Scientist: The starting design is a 66-residue minibinder against a Rieske 2Fe-2S domain-containing protein from Streptomycetaceae.

Target: MSGDDAVVEELADGERVRVRVAGREFVIDAACPHRKGRLVHGYVNPRTLRIICPLHRSSFDLTTGCAVAGPATEALKVYSDGPADDGRRKGRATR

Starting design: GPSNMTLKEFQKEIIKDMYKNYKIKLSKKDRKRAKKYAKKYYKEFGGDPEHMIEDYAVMILYKLGL

Predicted complex (target, then binder):
């Protein structure tokens, strides 16, 4: 998976990450609840909307935060979920 | 799921999923590398897979840089 399919960015507070994937943007916890694996380095499946922690491969549904596979049992907090508008500017007609 | 699959079946399903979901046909070199990663995961889960085939496929695509 190239970075073109999904982008994960740690926010300045070091506590949250932004995930842009499949035309959507999610803001979630930065640390896996299992053993604090850093989700900025996670693998993102754009078809299932899952992020997989690289440490022990706990997997989470980005839309709900629920743990869906691996050792983690606690959910991630999902702080926001909406369209990824990577360009709100459109070609404009001049006045 | 991959449970009760042989290693060869697991490898085949992963490579099939890469085409099905991402339209990726692996080069001969990348197919060998994918099979090595799949073998590693297969040994790690010891017949009790933690993930679906489509998630293993994604993990391996990341390892390949694809």
């Amino acid at each position: 998976m190239s970075g073109d399919d999904a982008v994960v960015e740690e926010l300045a507070d070091g506590e949250r990450v932004r995930v842009r994937v499949a035309g959507r943007e999610f803001v979630i916890d930065a640390a896996c609840p299992h053993r604090k694996g850093r989700l900025v380095h996670g693998y993102v499946n754009p078809r299932t909307l899952r992020i997989i922690c690289p440490l022990h491969r706990s997997s989470f549904d980005l839309t709900t935060g629920c743990a869906v596979a691996g050792p983690a049992t606690e959910a991630l907090k999902v702080y926001s979920d909406g369209p990824a508008d990577d360009g709100r500017r459109k070609g404009r007609a001049t006045r | 799921g991959p449970s009760n699959m042989t290693l060869k079946e697991f490898q085949k399903e992963i490579i099939k999923d890469m085409y099905k979901n991402y339209k990726i046909k692996l080069s001969k070199k990348d197919r060998k590398r994918a099979k090595k990663y799949a073998k590693k995961y297969y040994k790690e889960f010891g017949g009790d897979p933690e993930h679906m085939i489509e998630d293993y496929a994604v993990m391996i695509l990341y390892k390949l840089g694809l």

How does the binder sit?

Colleague: The structures and outcomes here are all computed predictions, not measurements. The binder's third helix lies across the target's strands. Its V58, M59 and Y62 cover a patch that includes target M1, Y43, N45 and I52, while its D55 forms a salt bridge with target R50. From the first helix, N21 and Y22 reach target R47 and P46, respectively. Binder Y41, E44 and H51 gather around target R57.

Scientist: What's the binding outcome of the first round, E54Q+Y62R?

Colleague: A predicted reduction, so the starting design stays. In the third helix, E54 rests on target T48, while Y62 lies against target M1 and Y43 and hydrogen-bonds to the backbone of target V44. The variant has no reliable pose. Arginine may be a poor substitute for that ring, but the two mutations can't be separated.

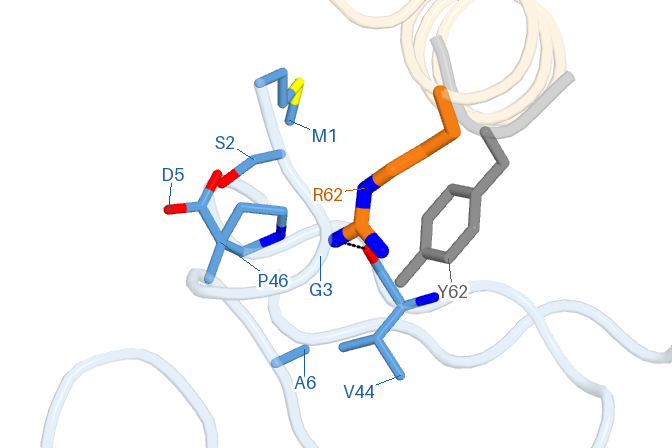
Y62R near target M1, V44 and P46, with the old side chain gray, the new one orange and target residues blue. Dashes in these pictures mark polar contacts in a single prediction; the discussion ignores those that don't recur across predictions.

Scientist: Rate Y22W as positive, negative or null for affinity.

Colleague: Null, by prediction, and it isn't kept. The larger ring retains target M1 and P46 and also reaches target R47. Elsewhere, binder H51 lets go of target R57 and S59, while binder M52 and D55 pick up target A69 and S59. The gains and losses may cancel.

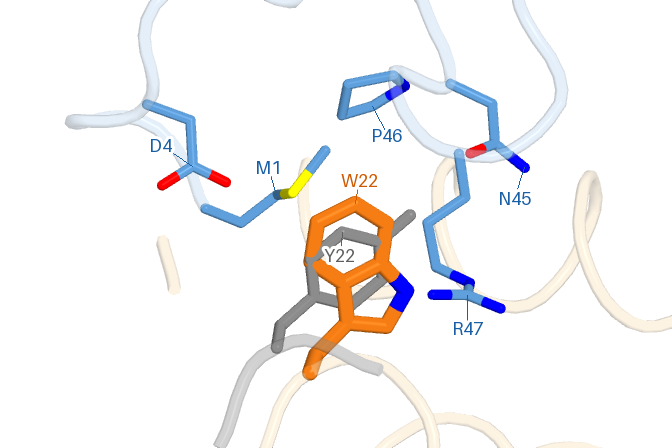
Y22W beside target M1, P46 and R47.

Scientist: What would you expect E50D+E54D to do to binding strength, if anything?

Colleague: I'd expect it to strengthen binding, making this the best design so far. Both acids become shorter. Binder E54 used its backbone to bond with target N45; D54 still bonds to that residue and adds a salt bridge to target R47. In the binder's loop, E50 grazed target A69 and G70, and D50 has no stable contact. The salt bridge is a plausible cause, though the mutations come together.

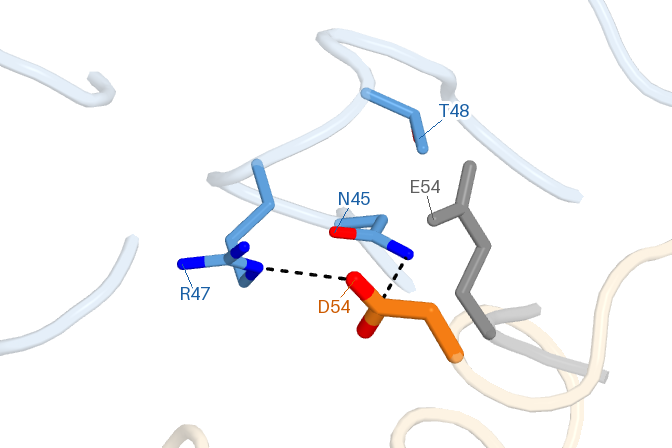
E54D among target N45, R47 and T48.

Scientist: On that background, how would Y22W change engagement with the target?

Colleague: It weakens the predicted engagement, so tyrosine stays. Binder Y22 now touches target M1, P46 and R47 and hydrogen-bonds to target N45. Tryptophan keeps the packing but loses that bond, which may explain the decline. Binder H51 also loses target A69, while binder K63 gains a hydrogen bond to target Y43.

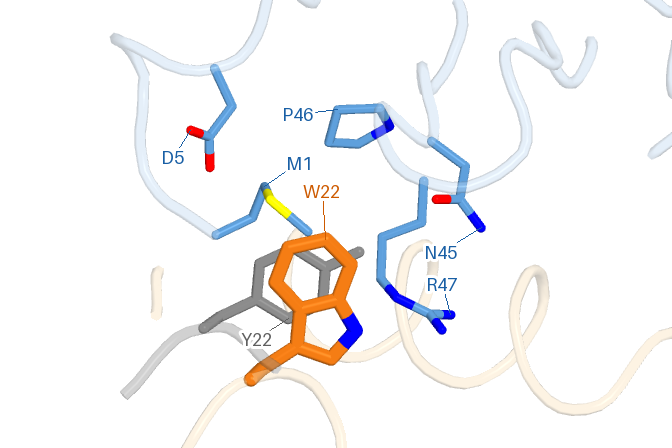
Y22W with target M1, N45, P46 and R47.

Scientist: Should I expect Y22E+L66Q to boost binding?

Colleague: No, expect a steep decline. Glutamate removes the ring lying on target M1, P46 and R47, and glutamine replaces the binder's last residue, whose backbone pairs with target M1 and S2. The variant can't be placed with confidence. A charge where a ring once packed could be costly, but this round doesn't isolate it.

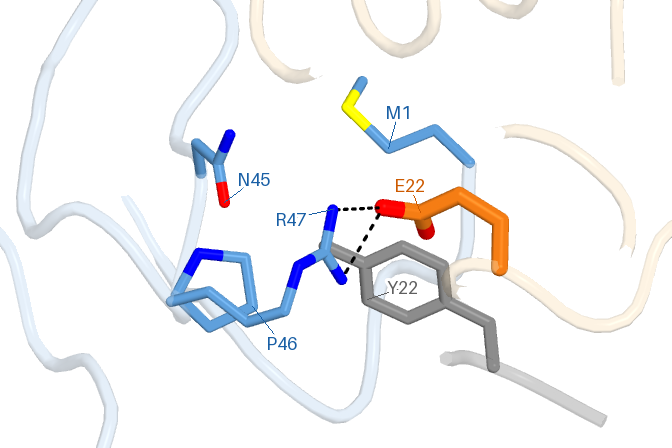
Y22E near target M1, N45, P46 and R47.

Scientist: How would binding shift if the binder took on N21W+L66Q?

Colleague: It is predicted to stay about level, and neither mutation is kept. Tryptophan leans on target R47 as asparagine did, while binder Y22 loses that contact. Binder Q66 only brushes target M1 and S2, without the backbone hydrogen bonds. Either these changes matter little or they offset each other.

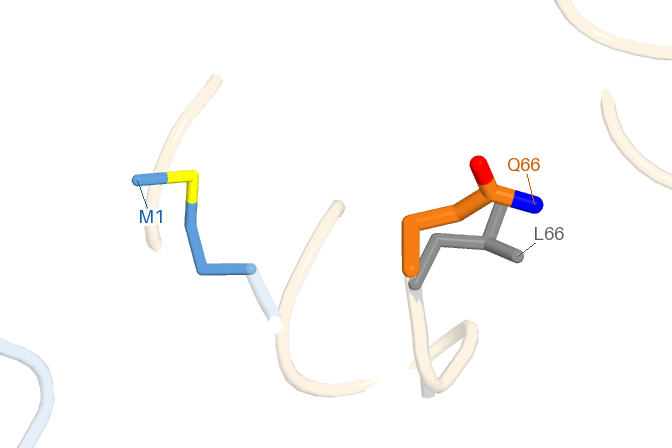
L66Q beside target M1.

Scientist: What's the binding outcome of Y62V?

Colleague: A large predicted reduction, with no dependable pose. Valine is hydrophobic, but probably too short to span target M1 and Y43 as tyrosine does. It also has no hydroxyl to offer the backbone of target V44.

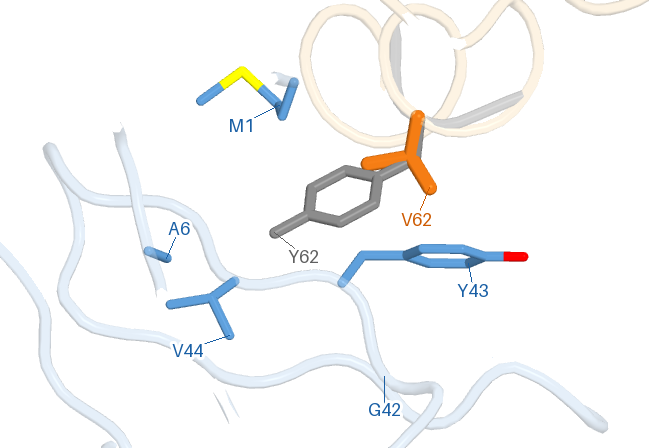
Y62V laid onto the earlier design's pose, near target M1, Y43 and V44.

Scientist: Is V58Y+M59F positive, negative or null for affinity?

Colleague: Strongly negative, in the prediction. Binder V58 sits against target N45, and binder M59 fits among target Y43, I52 and R57. The variant's placement is uncertain. I suspect that bulky, rigid rings crowd this face of the third helix, though either mutation could be responsible.

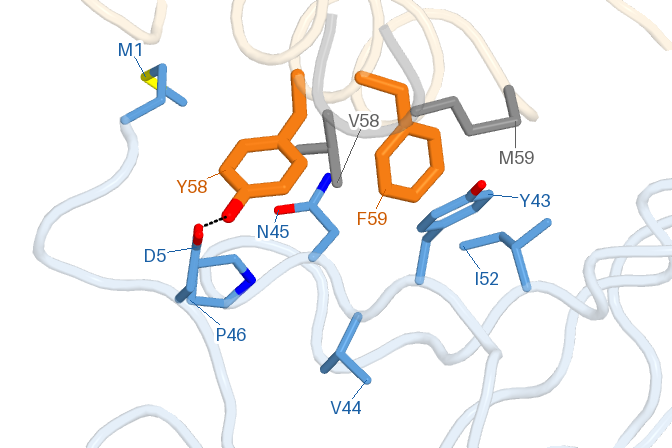
V58Y+M59F facing target Y43, V44, N45 and I52.

Scientist: What would you expect N21Q to do to binding?

Colleague: I'd expect it to weaken binding. Binder N21 rests against target R47, and glutamine carries the same amide one carbon farther out. No trustworthy pose emerges, so the contacts don't explain the loss. Size alone seems unlikely, since tryptophan was tolerated here alongside L66Q.

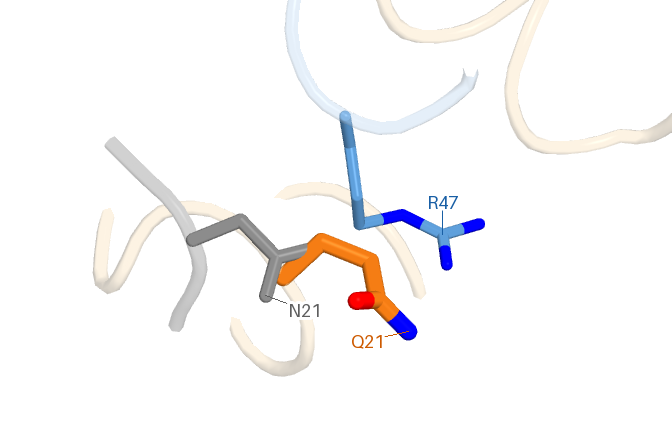
N21Q next to target R47.

Scientist: How would Y62E change the binder's engagement?

Colleague: It greatly weakens the modelled engagement and leaves the pose unresolved. Glutamate puts a charge where the ring met target M1 and Y43. Taken with valine, and with arginine in its paired round, this suggests the site favors tyrosine's broad surface and its hydrogen bond to target V44.

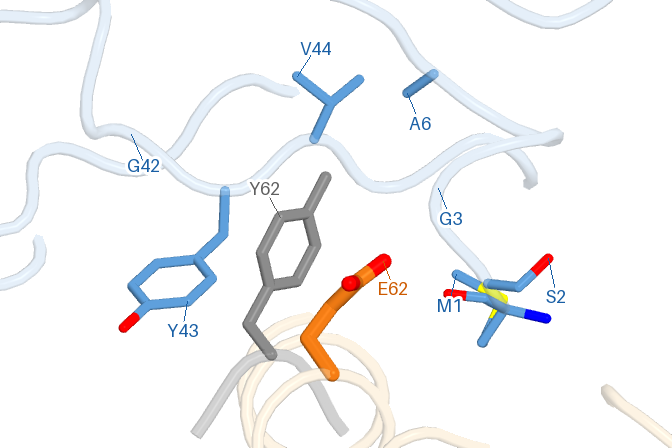
Y62E near target M1, Y43 and V44.

Scientist: Should I expect a boost from V58I?

Colleague: No, expect a decline. Isoleucine adds just one carbon to the valine that touches target N45, yet the binder no longer has a clear placement. My inference is that there is little spare room between helix and strand here.

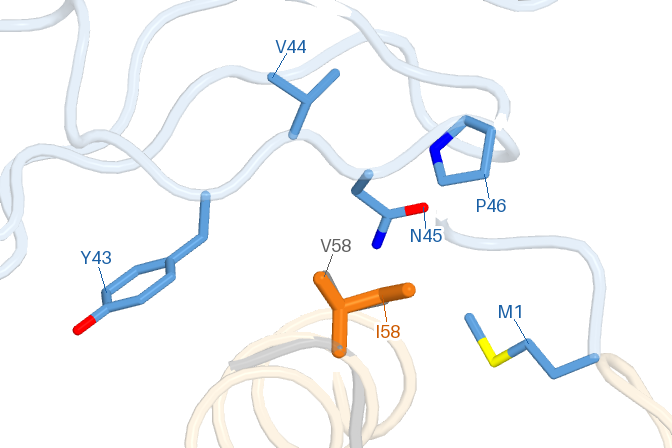
V58I opposite target Y43, V44 and N45.

Scientist: How would binding shift with Y41E?

Colleague: It is predicted to strengthen, so Y41E joins E50D+E54D in the best design so far. In the second helix, tyrosine lay against target R57; glutamate forms a salt bridge with it, while binder E44 gives up its own. Position 41 may be the better place from which to meet that positive charge.

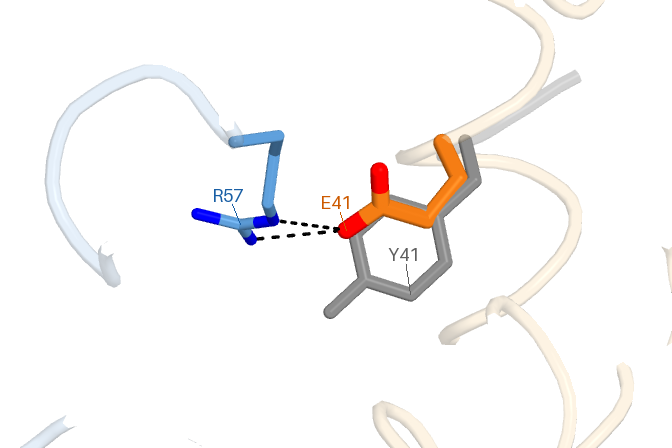
Y41E beside target R57.

Scientist: What's the binding outcome of D50E?

Colleague: No meaningful shift is predicted, and aspartate stays. Binder D50 skims target A69 and G70. Glutamate settles on target A69 and bonds through its backbone to target R50, while binder D48 gains a hydrogen bond to the backbone of target G70. Since reversing E50D changes so little, E54D probably supplied the gain when they came together.

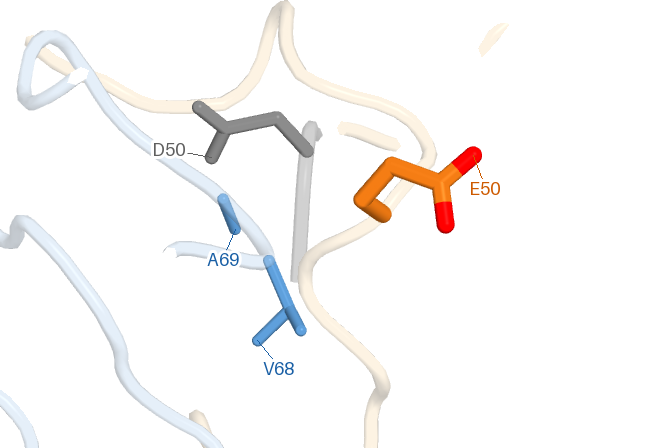
D50E near target V68 and A69, with the old binder laid onto the new pose.

Scientist: With Y41E in place, rate Y22W as positive, negative or null.

Colleague: Negative for predicted affinity. Both rings contact target M1, P46 and R47, but only tyrosine hydrogen-bonds to target N45. That may also explain why the swap was neutral in the starting design, where binder Y22 had no such bond to lose.

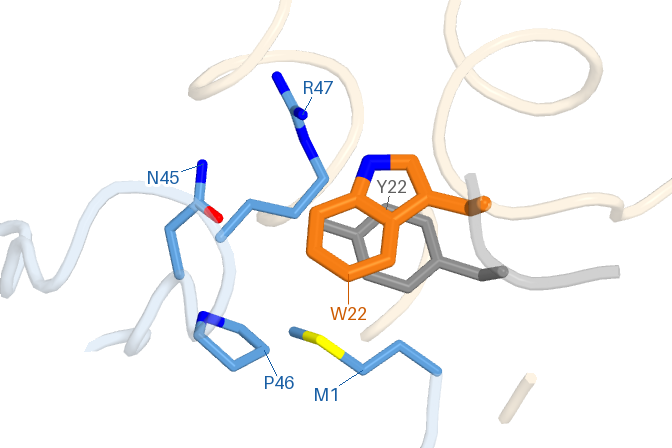
Y22W alongside target M1, N45, P46 and R47.

Scientist: What would you expect D54A+M59E to do to binding strength?

Colleague: I'd expect it to weaken binding sharply. Alanine can't reproduce the aspartate's salt bridge to target R47 or offer a polar side chain to target N45. Glutamate brings a charge to where methionine lay on target Y43 and I52, albeit near target R57. Both could hurt, and there is no credible pose to help divide the blame.

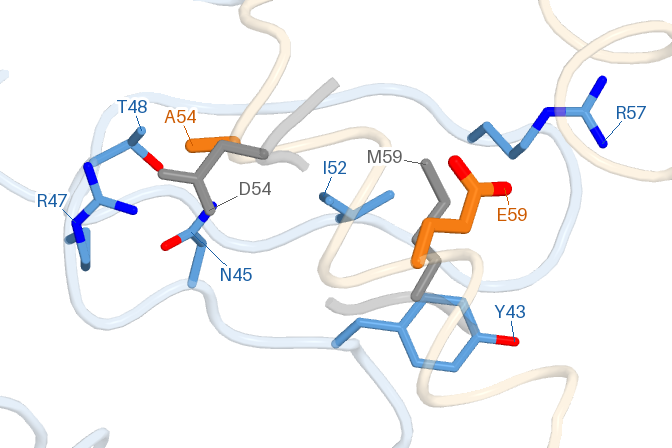
D54A+M59E with target Y43, N45, R47, I52 and R57.

Scientist: How would G47Y change engagement with the target?

Colleague: It strengthens the predicted engagement and is carried into the best design so far. Neither glycine nor tyrosine at this binder loop position makes lasting contact with the target, though binder D54 gains packing against target T48. Replacing a flexible glycine might steady the loop, but the contacts give no direct explanation.

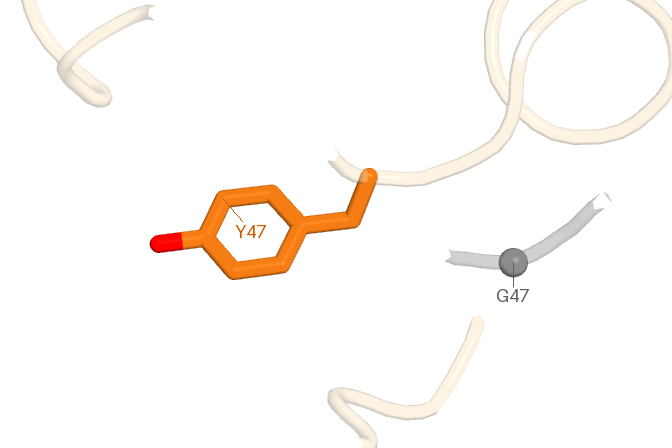
G47Y with the old binder laid onto the new pose and no target residue close enough to draw.

Scientist: Should I expect F45A to boost binding?

Colleague: No, expect a large decline. From the second helix, F45 presses against target H56 and R57. Alanine reaches neither, and binder H51 also loses its packing against target R57. The ring probably both covers that surface and helps position the arginine for its other partners.

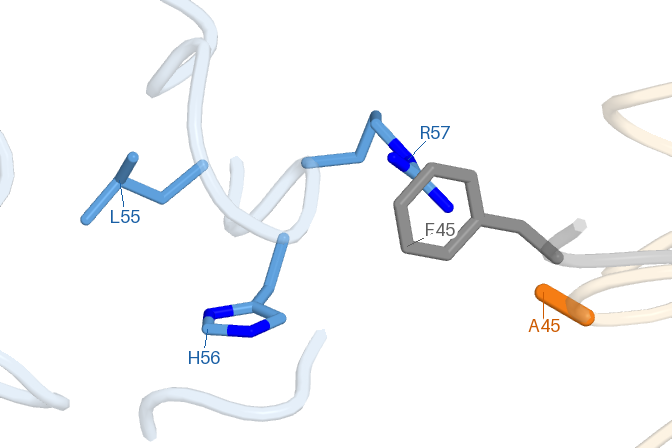
F45A near target L55, H56 and R57.

Scientist: How would binding shift if the binder took on L66N?

Colleague: It would likely weaken, according to the prediction. Asparagine touches target M1, but the backbone hydrogen bonds that leucine made with target M1 and S2 disappear, as does the one from binder L61 to target M1. Leucine may help align the chain ends. Glutamine also lost this position's bonds, with no net cost alongside N21W, so that explanation is tentative.

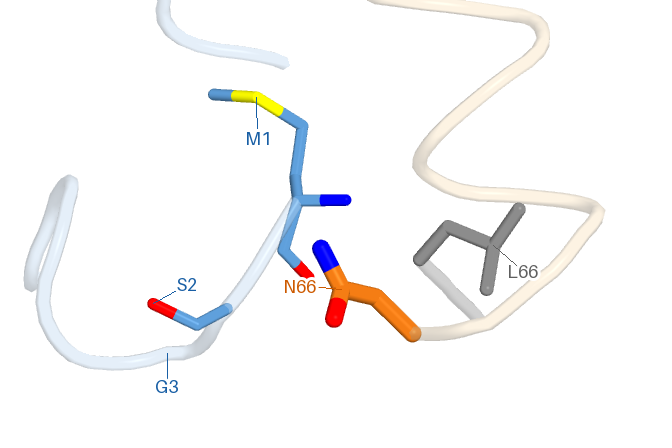
L66N near target M1, S2 and G3, with the old binder laid onto the new pose.

Scientist: What's the binding outcome of V58L?

Colleague: A large reduction in predicted binding. Valine contacts target M1 and N45, whereas leucine lies along target Y43, V44 and N45. Target M1 also loses its backbone bond with binder L61 and its packing with binder Y62. The longer side chain seems to displace the target's N-terminus, consistent with the tight fit suggested by isoleucine.

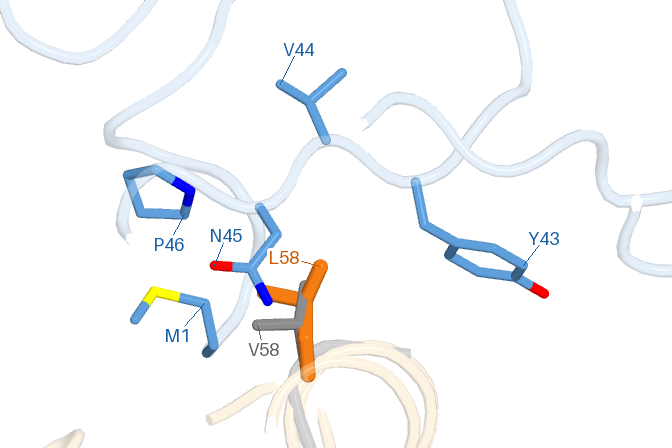
V58L among target M1, Y43, V44 and N45.

Scientist: Which design comes out best overall?

Colleague: The one carrying Y41E+G47Y+E50D+E54D. Its predicted binding ranks far above that of the starting design, and its interface is modelled with confidence.

Final design: GPSNMTLKEFQKEIIKDMYKNYKIKLSKKDRKRAKKYAKKEYKEFGYDPDHMIDDYAVMILYKLGL

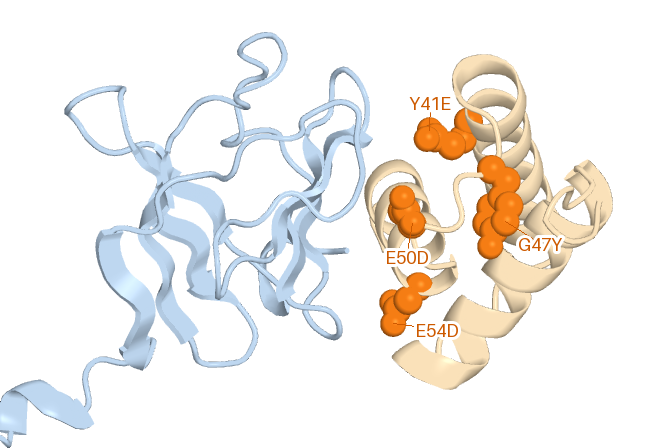
The whole final complex, with the target pale blue, the binder pale orange and the side chains that differ from the start as orange spheres.

Scientist: So what does this target want from a binder?

Colleague: The predictions favor well-placed acids facing its arginines: binder E41 for target R57, binder D54 for target R47 and binder D55 for target R50. They also favor particular rings on the binder. Y22 and Y62 combine packing with hydrogen bonds to target N45 and V44, respectively, and F45 covers target H56 and R57. On the third helix, they favor a small valine at 58 and probably a flexible methionine at 59, though that residue only changes in paired rounds. Leucine is preferred at binder position 66 and tyrosine at 47, for less certain reasons, while 50 accepts either acid.

They argue against enlarging binder position 58, removing the rings at 45 or 62, and putting glutamine at 21 or asparagine at 66. They also disfavor tryptophan at 22 once the tyrosine there can hydrogen-bond to target N45.